# Side-chain recognition between a minibinder and NIP7

The target is the eukaryotic 60S ribosome subunit biogenesis protein NIP7 homolog.

Target sequence: MRPLTEEETKKLFDKLAQYIGPNTAHLLQQKGTKSAGVAPFNNGKTTGNNGSNDDDDGDDGEEQNSQQTYVFRLHKNRIWYMPLRLAKLASCVAKSNLMGIGVLFAKVTHHGHVRLQVTALEYIAQYSLFKVWLKPSQEQKFLYGGHVTRAGLGRITEATPRHQKVAVFSMGDVPLGFGVAALGTLECRRCEMNSTVLFHEADVGEYLRNEARLT

Starting minibinder sequence: MRPLPPESARFLALEAAKDPYFVLAIRVAGGRELKFPDNPKPFLRSPEARRAQRRSPRFLRFLRRLE

Folding the sequences together gives this model.
């Protein structure tokens, strides 16, 4: 496994930001669960203010941050997400003996395009800025790759723009996948019941049907 | 491959229990593949059921093999 390049990191985070916006910062923070309560991406001012603290090589601070820090790693054209400590352990495994470790966030095409995978849904659903809830009548349609009409729309977040990336839920708040608002919130209130309101992008049923592709 | 400290295995179990989509698949001595979850249908009806599976004794024993 190797770290992402800056270009790869930007491509991944640009894709994630379409769903979760500035909440991308939460993906790398385990320091937010520690004392002092500042995410690693919170400007980094503390680190920059102590020019000699890297000279210390203090294992207490570094190990504590390493144990709580999450990272992205590229392995076999897949972007994996895991605690840094686990990534260090994975570095000790021969590349041919490692099939996968962590949460699969994305696949990278041979052209370098980043495609988010439904296995990242726990984070996309948790941090999503905009959400759509489906009535039971169209849940299965969505889980089989179908688009959703107004008749199947249970709820939508206020001020959702047209063409906004959204996380998709059941009326019971169970994450189903993610998609694109075909119409904005106000348009959904006024449109006909057969109008498409949600385009399908990915669903947990797709994962179940293609589970071998995740390992 | 170096053995891991015992607290590392428990740390990994705690982190893995947080995400229903966490996987670990490696080849060990003798060519046998160790894979968690050993049933890759974690979402069939309930993400909560998948989270419970990750706290299972089988998963914890699997993590200790990394030590």
């Amino acid at each position: 496994m190797r770290p992402l390049t800056e270009e790869e990191t930007k491509k991944l985070f640009d894709k994630l930001a379409q769903y979760i916006g500035p909440n991308t910062a939460h993906l790398l923070q385990q320091k937010g669960t520690k004392s002092a309560g500042v995410a690693p991406f919170n400007n980094g001012k503390t680190t920059g203010n102590n020019g000699s603290n890297d000279d210390d090589d203090g294992d207490d601070g570094e190990e504590q941050n390493s144990q709580q820090t999450y990272v992205f790693r590229l392995h076999k054209n897949r972007i994996w997400y895991m605690p840094l400590r686990l990534a260090k352990l994975a570095s000790c495994v021969a590349k041919s003996n490692l099939m996968g470790i962590g949460v699969l966030f994305a696949k990278v095409t041979h052209h370098g395009h980043v495609r988010l995978q439904v296995t990242a849904l726990e984070y996309i659903a948790q941090y999503s800025l905009f959400k759509v809830w489906l009535k039971p009548s169209q849940e299965q349609k969505f889980l089989y790759g179908g688009h959703v009409t107004r008749a199947g729309l249970g709820r939508i977040t206020e001020a959702t723009p047209r063409h906004q990336k959204v996380a998709v839920f059941s009326m019971g708040d169970v994450p189903l996948g993610f998609g694109v608002a075909a119409l904005g919130t106000l348009e959904c209130r006024r449109c006909e019941m057969n109008s498409t309101v949600l385009f399908h992008e990915a669903d947990v049923g797709e994962y179940l049907r293609n589970e071998a592709r995740l390992t | 491959m170096r053995p891991l400290p015992p607290e590392s295995a428990r740390f990994l179990a705690l982190e893995a229990a947080k995400d229903p989509y966490f996987v670990l698949a490696i080849r060990v001595a003798g060519g046998r593949e160790l894979k968690f979850p050993d049933n890759p249908k974690p979402f069939l009806r309930s993400p909560e059921a998948r989270r419970a599976q990750r706290r299972s004794p089988r998963f914890l024993r699997f993590l200790r093999r990394l030590e």

All structures here are predicted, and every statement about binding is computed from them rather than measured.

## The binder's first helix and the loop that follows it

The first step makes the substitution P20V in the binder, and the variant ranks worse than the starting design. In that design, loop residue P20 rests against target E122; with valine, the binder has no reliably predicted position. Proline restricts the backbone, so its removal may loosen the loop. The starting design remains the parent sequence, the best so far and the basis for each comparison.

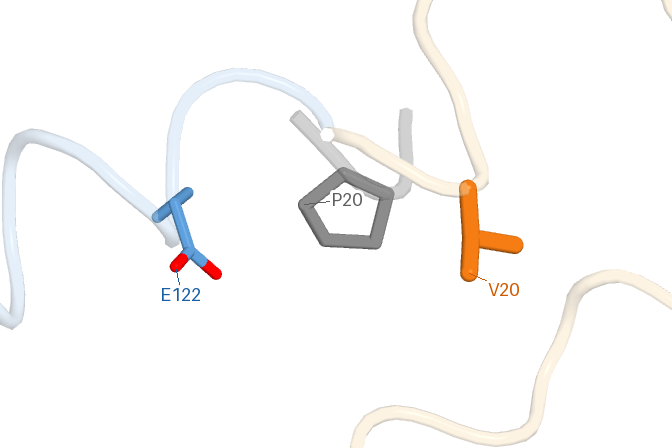
P20V is laid onto the parent's pose beside target E122, with the old side chain gray, the new one orange and the target's residues blue. Throughout, dashed lines are the polar contacts of just the one model drawn; the text goes by what most predictions agree on, which may be fewer bonds.

Pairing E15V with Y21N lowers predicted affinity. Binder E15, in the first helix, originally hydrogen-bonds to target Y70 and lies against P83, while binder Y21, in the loop, meets target T119 and E122. The variant cannot be placed with confidence. Valine cannot supply the glutamate's hydrogen bond and is less suited to a helix, but the effects of the two substitutions are not separated.

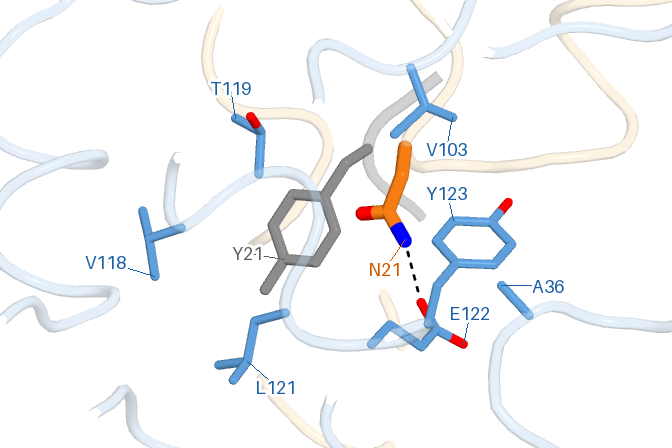
Y21N is shown with target A36, V103, V118, T119, L121, E122 and Y123.

With P20R and F22E, the design ranks worse. Binder P20 had touched target E122, and binder F22 had covered target L86 and G102; now no dependable complex emerges. Burying a carboxylate beside leucine is probably costly, although losing the proline could be enough.

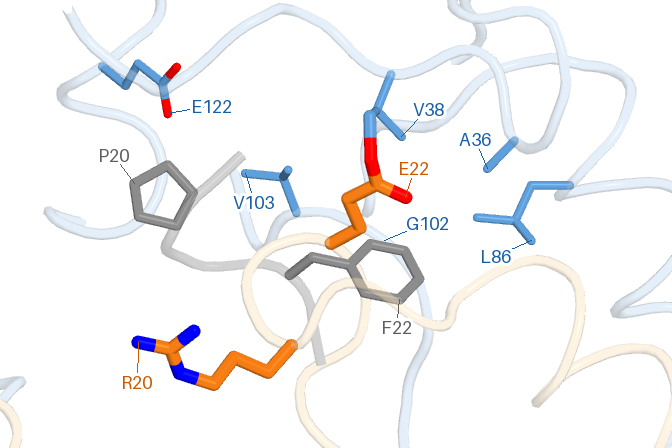
F22E and P20R appear with target A36, V38, L86, G102, V103 and E122.

Next come E15P and K41R, and predicted affinity is lower. In the parent sequence, E15 engages target Y70 and P83, while K41, in a later loop, only grazes target L208. The variant's placement is uncertain. Proline removes the carboxylate and may also break the helix, making it the likelier cause.

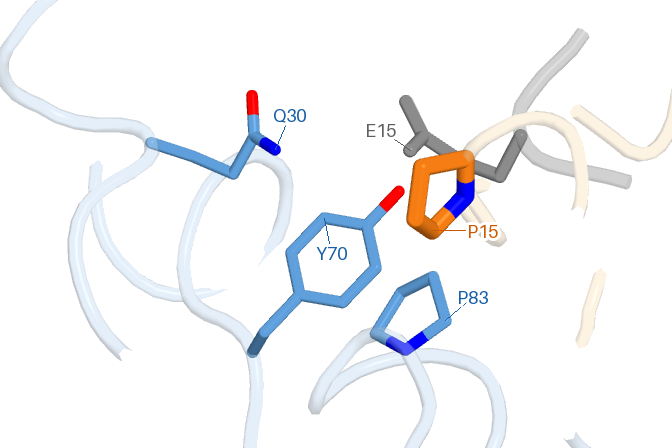
E15P is laid onto the parent's pose near target Q30, Y70 and P83.

The single substitution F11R ranks far better and is carried into the parent sequence. The phenylalanine, on the first helix, lay against target P83 and R85, whereas the arginine has no consistent partner. The binder shifts: its R2 gains a backbone hydrogen bond to target N97, its L12 reaches target I101, and its E15 meets target R85. Meanwhile binder L4 leaves target L89, and binder D19 leaves target V103 and E122. The benefit appears indirect, perhaps because removing the ring lets the helix settle differently.

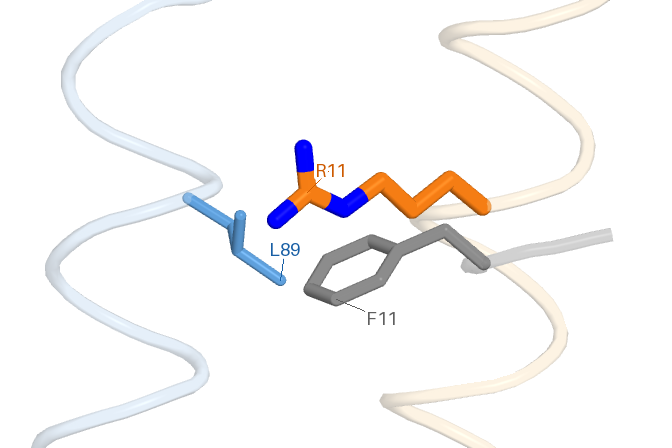
F11R is shown near target L89, with the old binder laid onto the new pose.

## The binder's second helix, second strand and interface loops

R51N, in the second helix, gives lower predicted affinity. The arginine only brushed target V38 and N50, while the asparagine sits against target F41. The pose moves, and binder E15 loses its contact with target R85. These changes do not clearly explain the result.

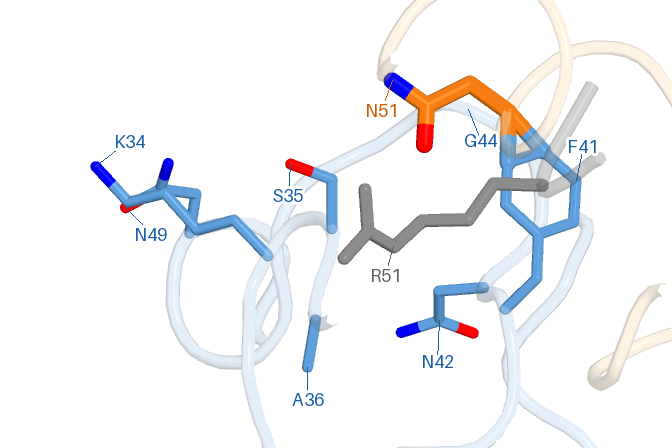
R51N is shown among target K34, S35, A36, F41, N42, G44 and N49.

Together, K35R and K41F leave the ranking about the same and are not retained. At binder position 35, on the second strand, arginine leans on target L214 just as lysine did. Position 41 changes much more: where lysine skimmed target L208, phenylalanine fits against a largely hydrophobic patch of target V118, T119, V204, Y207 and L208. The binder also shifts, gaining packing through its L12 and F22 but losing hydrogen bonds to target Y123 and the S96 backbone.

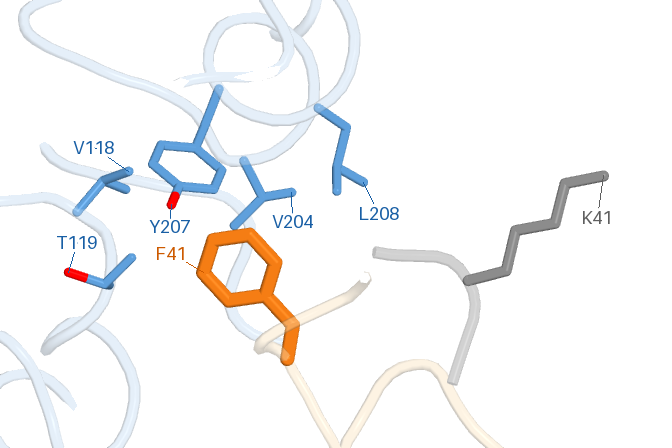
K41F faces target V118, T119, V204, Y207 and L208, with the old binder laid onto the new pose.

For K41F alone, predicted affinity is essentially unchanged, so the parent sequence stays as it is. The ring occupies the same patch, binder L12 again reaches target A90, and binder F22 meets target P83 and L86. In exchange, binder E15 parts from target R85 and L86, and binder D19 loses its hydrogen bond to target Y123. A good local fit may thus be offset by losses elsewhere.

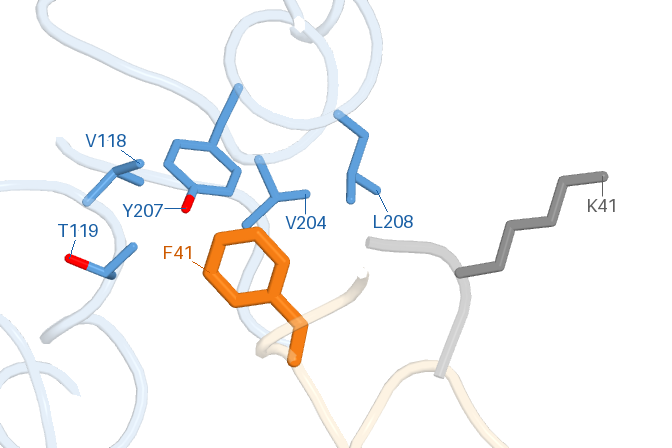
K41F alone is shown with target V118, T119, V204, Y207 and L208, the old binder superimposed on the new pose.

A step combining K35W and P40F ranks far worse. Binder K35 had contacted target L214, and loop residue P40 of the binder had nestled against target Y207 and L208. No convincing arrangement is predicted for the variant. Two bulky rings may crowd this surface, or the loop may depend on proline for its shape.

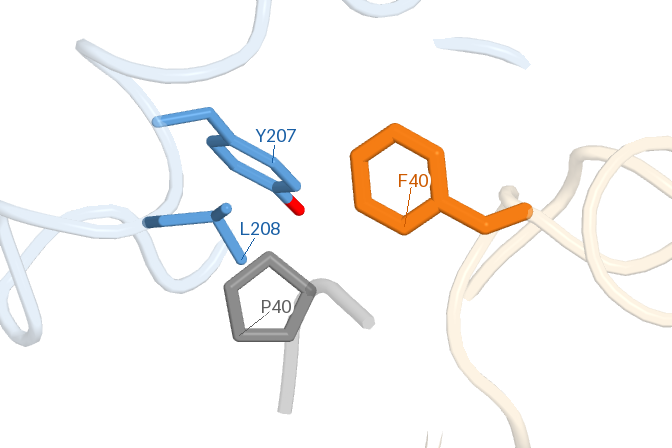
P40F is laid onto the parent's pose beside target Y207 and L208.

When F22V accompanies K41F, predicted affinity is higher, and both enter the parent sequence. Binder F22 made only glancing contact with target G102 and V103; the smaller valine sits against target L86 and G102. Binder F41 again occupies its hydrophobic patch, and the shifted pose brings binder R11 onto target L89 and binder F43 onto target E122. Since K41F alone is neutral, F22V makes the difference here, possibly by letting both loops seat together. Whether valine would help without the new ring is untested.

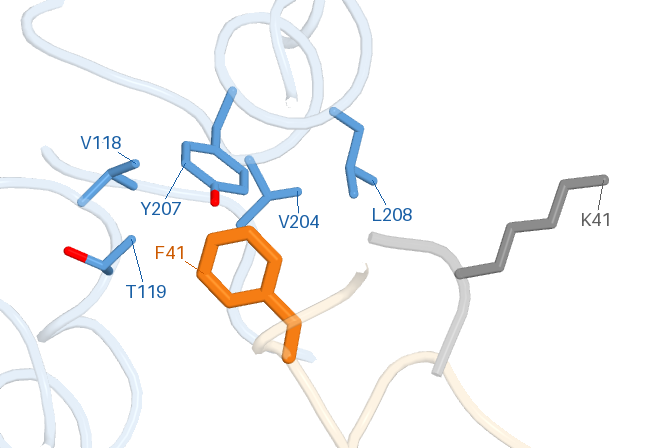
K41F, made alongside F22V, is shown with target V118, T119, V204, Y207 and L208, the old binder laid onto the new pose.

## The binder's strands

A25S with K35R ranks about level with the parent sequence, which is kept. Serine preserves the backbone hydrogen bonds that alanine made from the first strand to target M99 and G100, as expected for bonds that involve no side chain. Binder position 35 trades packing against target L214 for a hydrogen bond to Y207 and a salt bridge with E211. These polar contacts bring no net gain, perhaps because water competes for them or because binder R2 loses its bond to target N97.

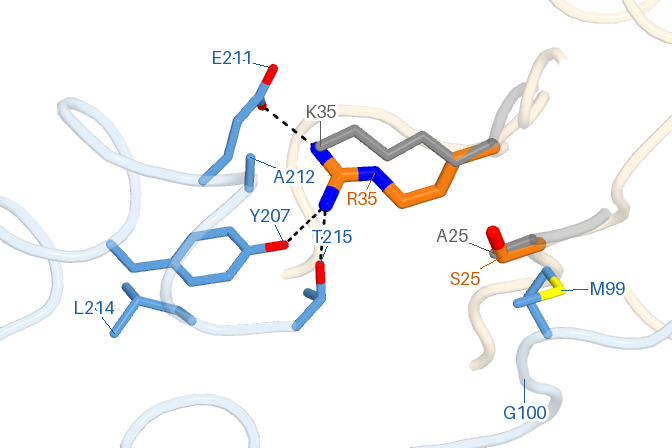
A25S and K35R appear with target M99, G100, Y207, E211, A212, L214 and T215.

After L24P and F41K, predicted affinity is far lower. Binder L24 had lain against target I101, and binder F41 had covered the patch around target V204; the variant finds no trustworthy pose. Earlier designs dock with lysine at position 41, so suspicion falls on the proline, which could distort the strand that pairs with the target. Losing the ring may add to the cost.

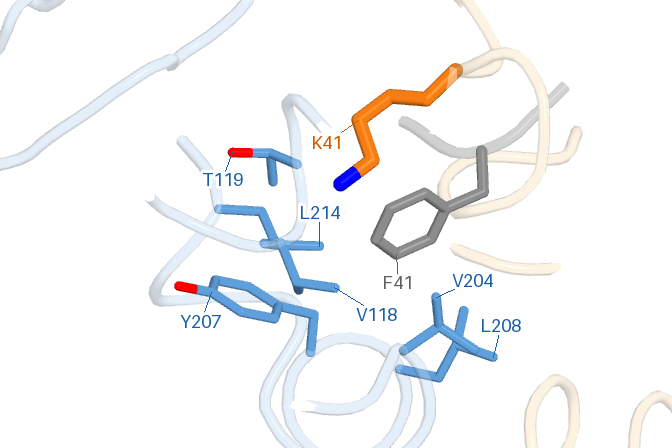
F41K is shown with target V118, T119, V204, Y207, L208 and L214.

## The surfaces around target L89 and E122

The variant carrying L12Y and D19I ranks far worse. In the parent sequence, helix residue L12 fits among target L89, A90 and I101, while loop residue D19 lightly touches target Y70. The new complex is too uncertain to assign contacts. Tyrosine may be too large and polar for the leucine's site, though isoleucine could also disturb the loop.

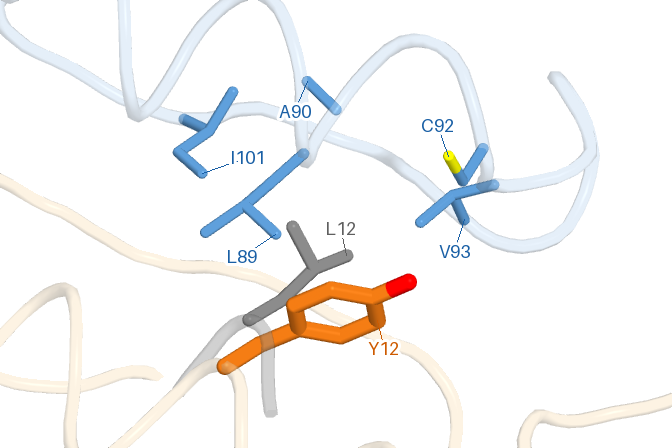
L12Y is shown among target L89, A90, C92, V93 and I101.

S8T and Y21A give far higher predicted affinity, and both join the parent sequence. On the first helix, S8 had no stable partner, and threonine just reaches target V93. In the loop, Y21 had packed against and hydrogen-bonded to target E122, whereas alanine only skirts target G102, V103 and E122. Binder P42 now meets target E122, and binder D38 comes near the like-charged target E211. Removing the tyrosine may make room for the neighboring loop, but the contacts explain little of so large a gain, and neither substitution is tested alone.

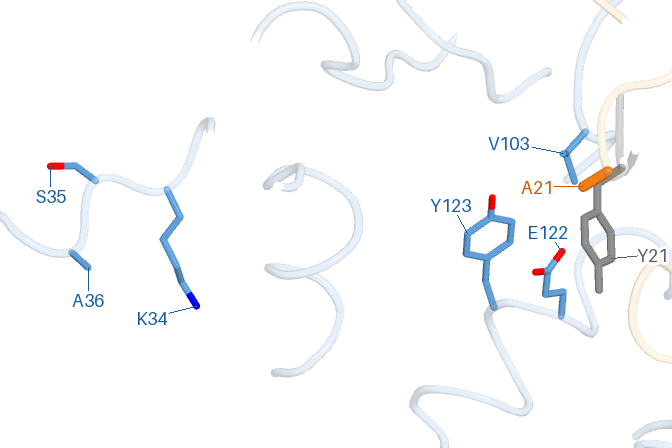
Y21A is shown with target K34, S35, A36, V103, E122 and Y123.

With D38A and F43I, the design ranks far worse, and neither substitution is kept. Alanine removes the negative charge near target E211, and its backbone hydrogen-bonds to target Y207. However, binder F43 had packed against target L121, E122, P175 and V204, and isoleucine holds none of these contacts. In the same loop, binder F41 withdraws from target V118 and T119, and binder N39 from target L208. The lost packing probably outweighs any electrostatic relief.

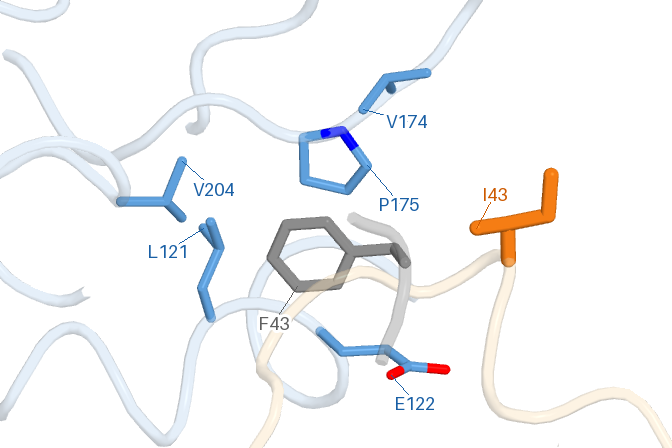
F43I is shown with target L121, E122, V174, P175 and V204.

## The whole interface

The best design carries S8T, F11R, Y21A, F22V and K41F. It ranks far better than the start, and its interface is predicted with confidence.

Final sequence: MRPLPPETARRLALEAAKDPAVVLAIRVAGGRELKFPDNPFPFLRSPEARRAQRRSPRFLRFLRRLE

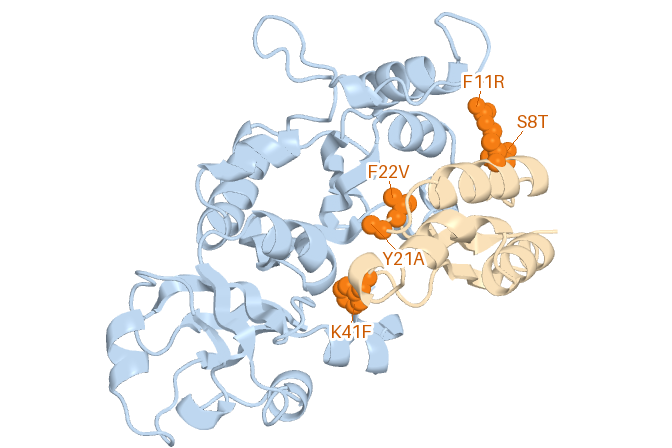
The final complex shows the target in pale blue and the binder in pale orange, with side chains that differ from the start as orange spheres.

The predictions favor a binder whose backbone at positions 23, 25 and 27 pairs with target G102, G100, M99 and N97, supported by hydrophobic packing. Binder L12 and L24 offer aliphatic side chains to target L89 and I101. Binder P40, F41 and F43 cover the surface around target V204, Y207 and L208, although the ring at position 41 brings no gain by itself.

Elsewhere on the binder, the predictions prefer arginine to phenylalanine at 11, valine at 22 alongside F41, and alanine at 21 together with threonine at 8. They disfavor replacing P20 and changing R51 to asparagine. Judging from paired substitutions, they also argue against proline at 15 or 24, glutamate at 22, large rings at 12, 35 or 40, and isoleucine in place of the ring at 43.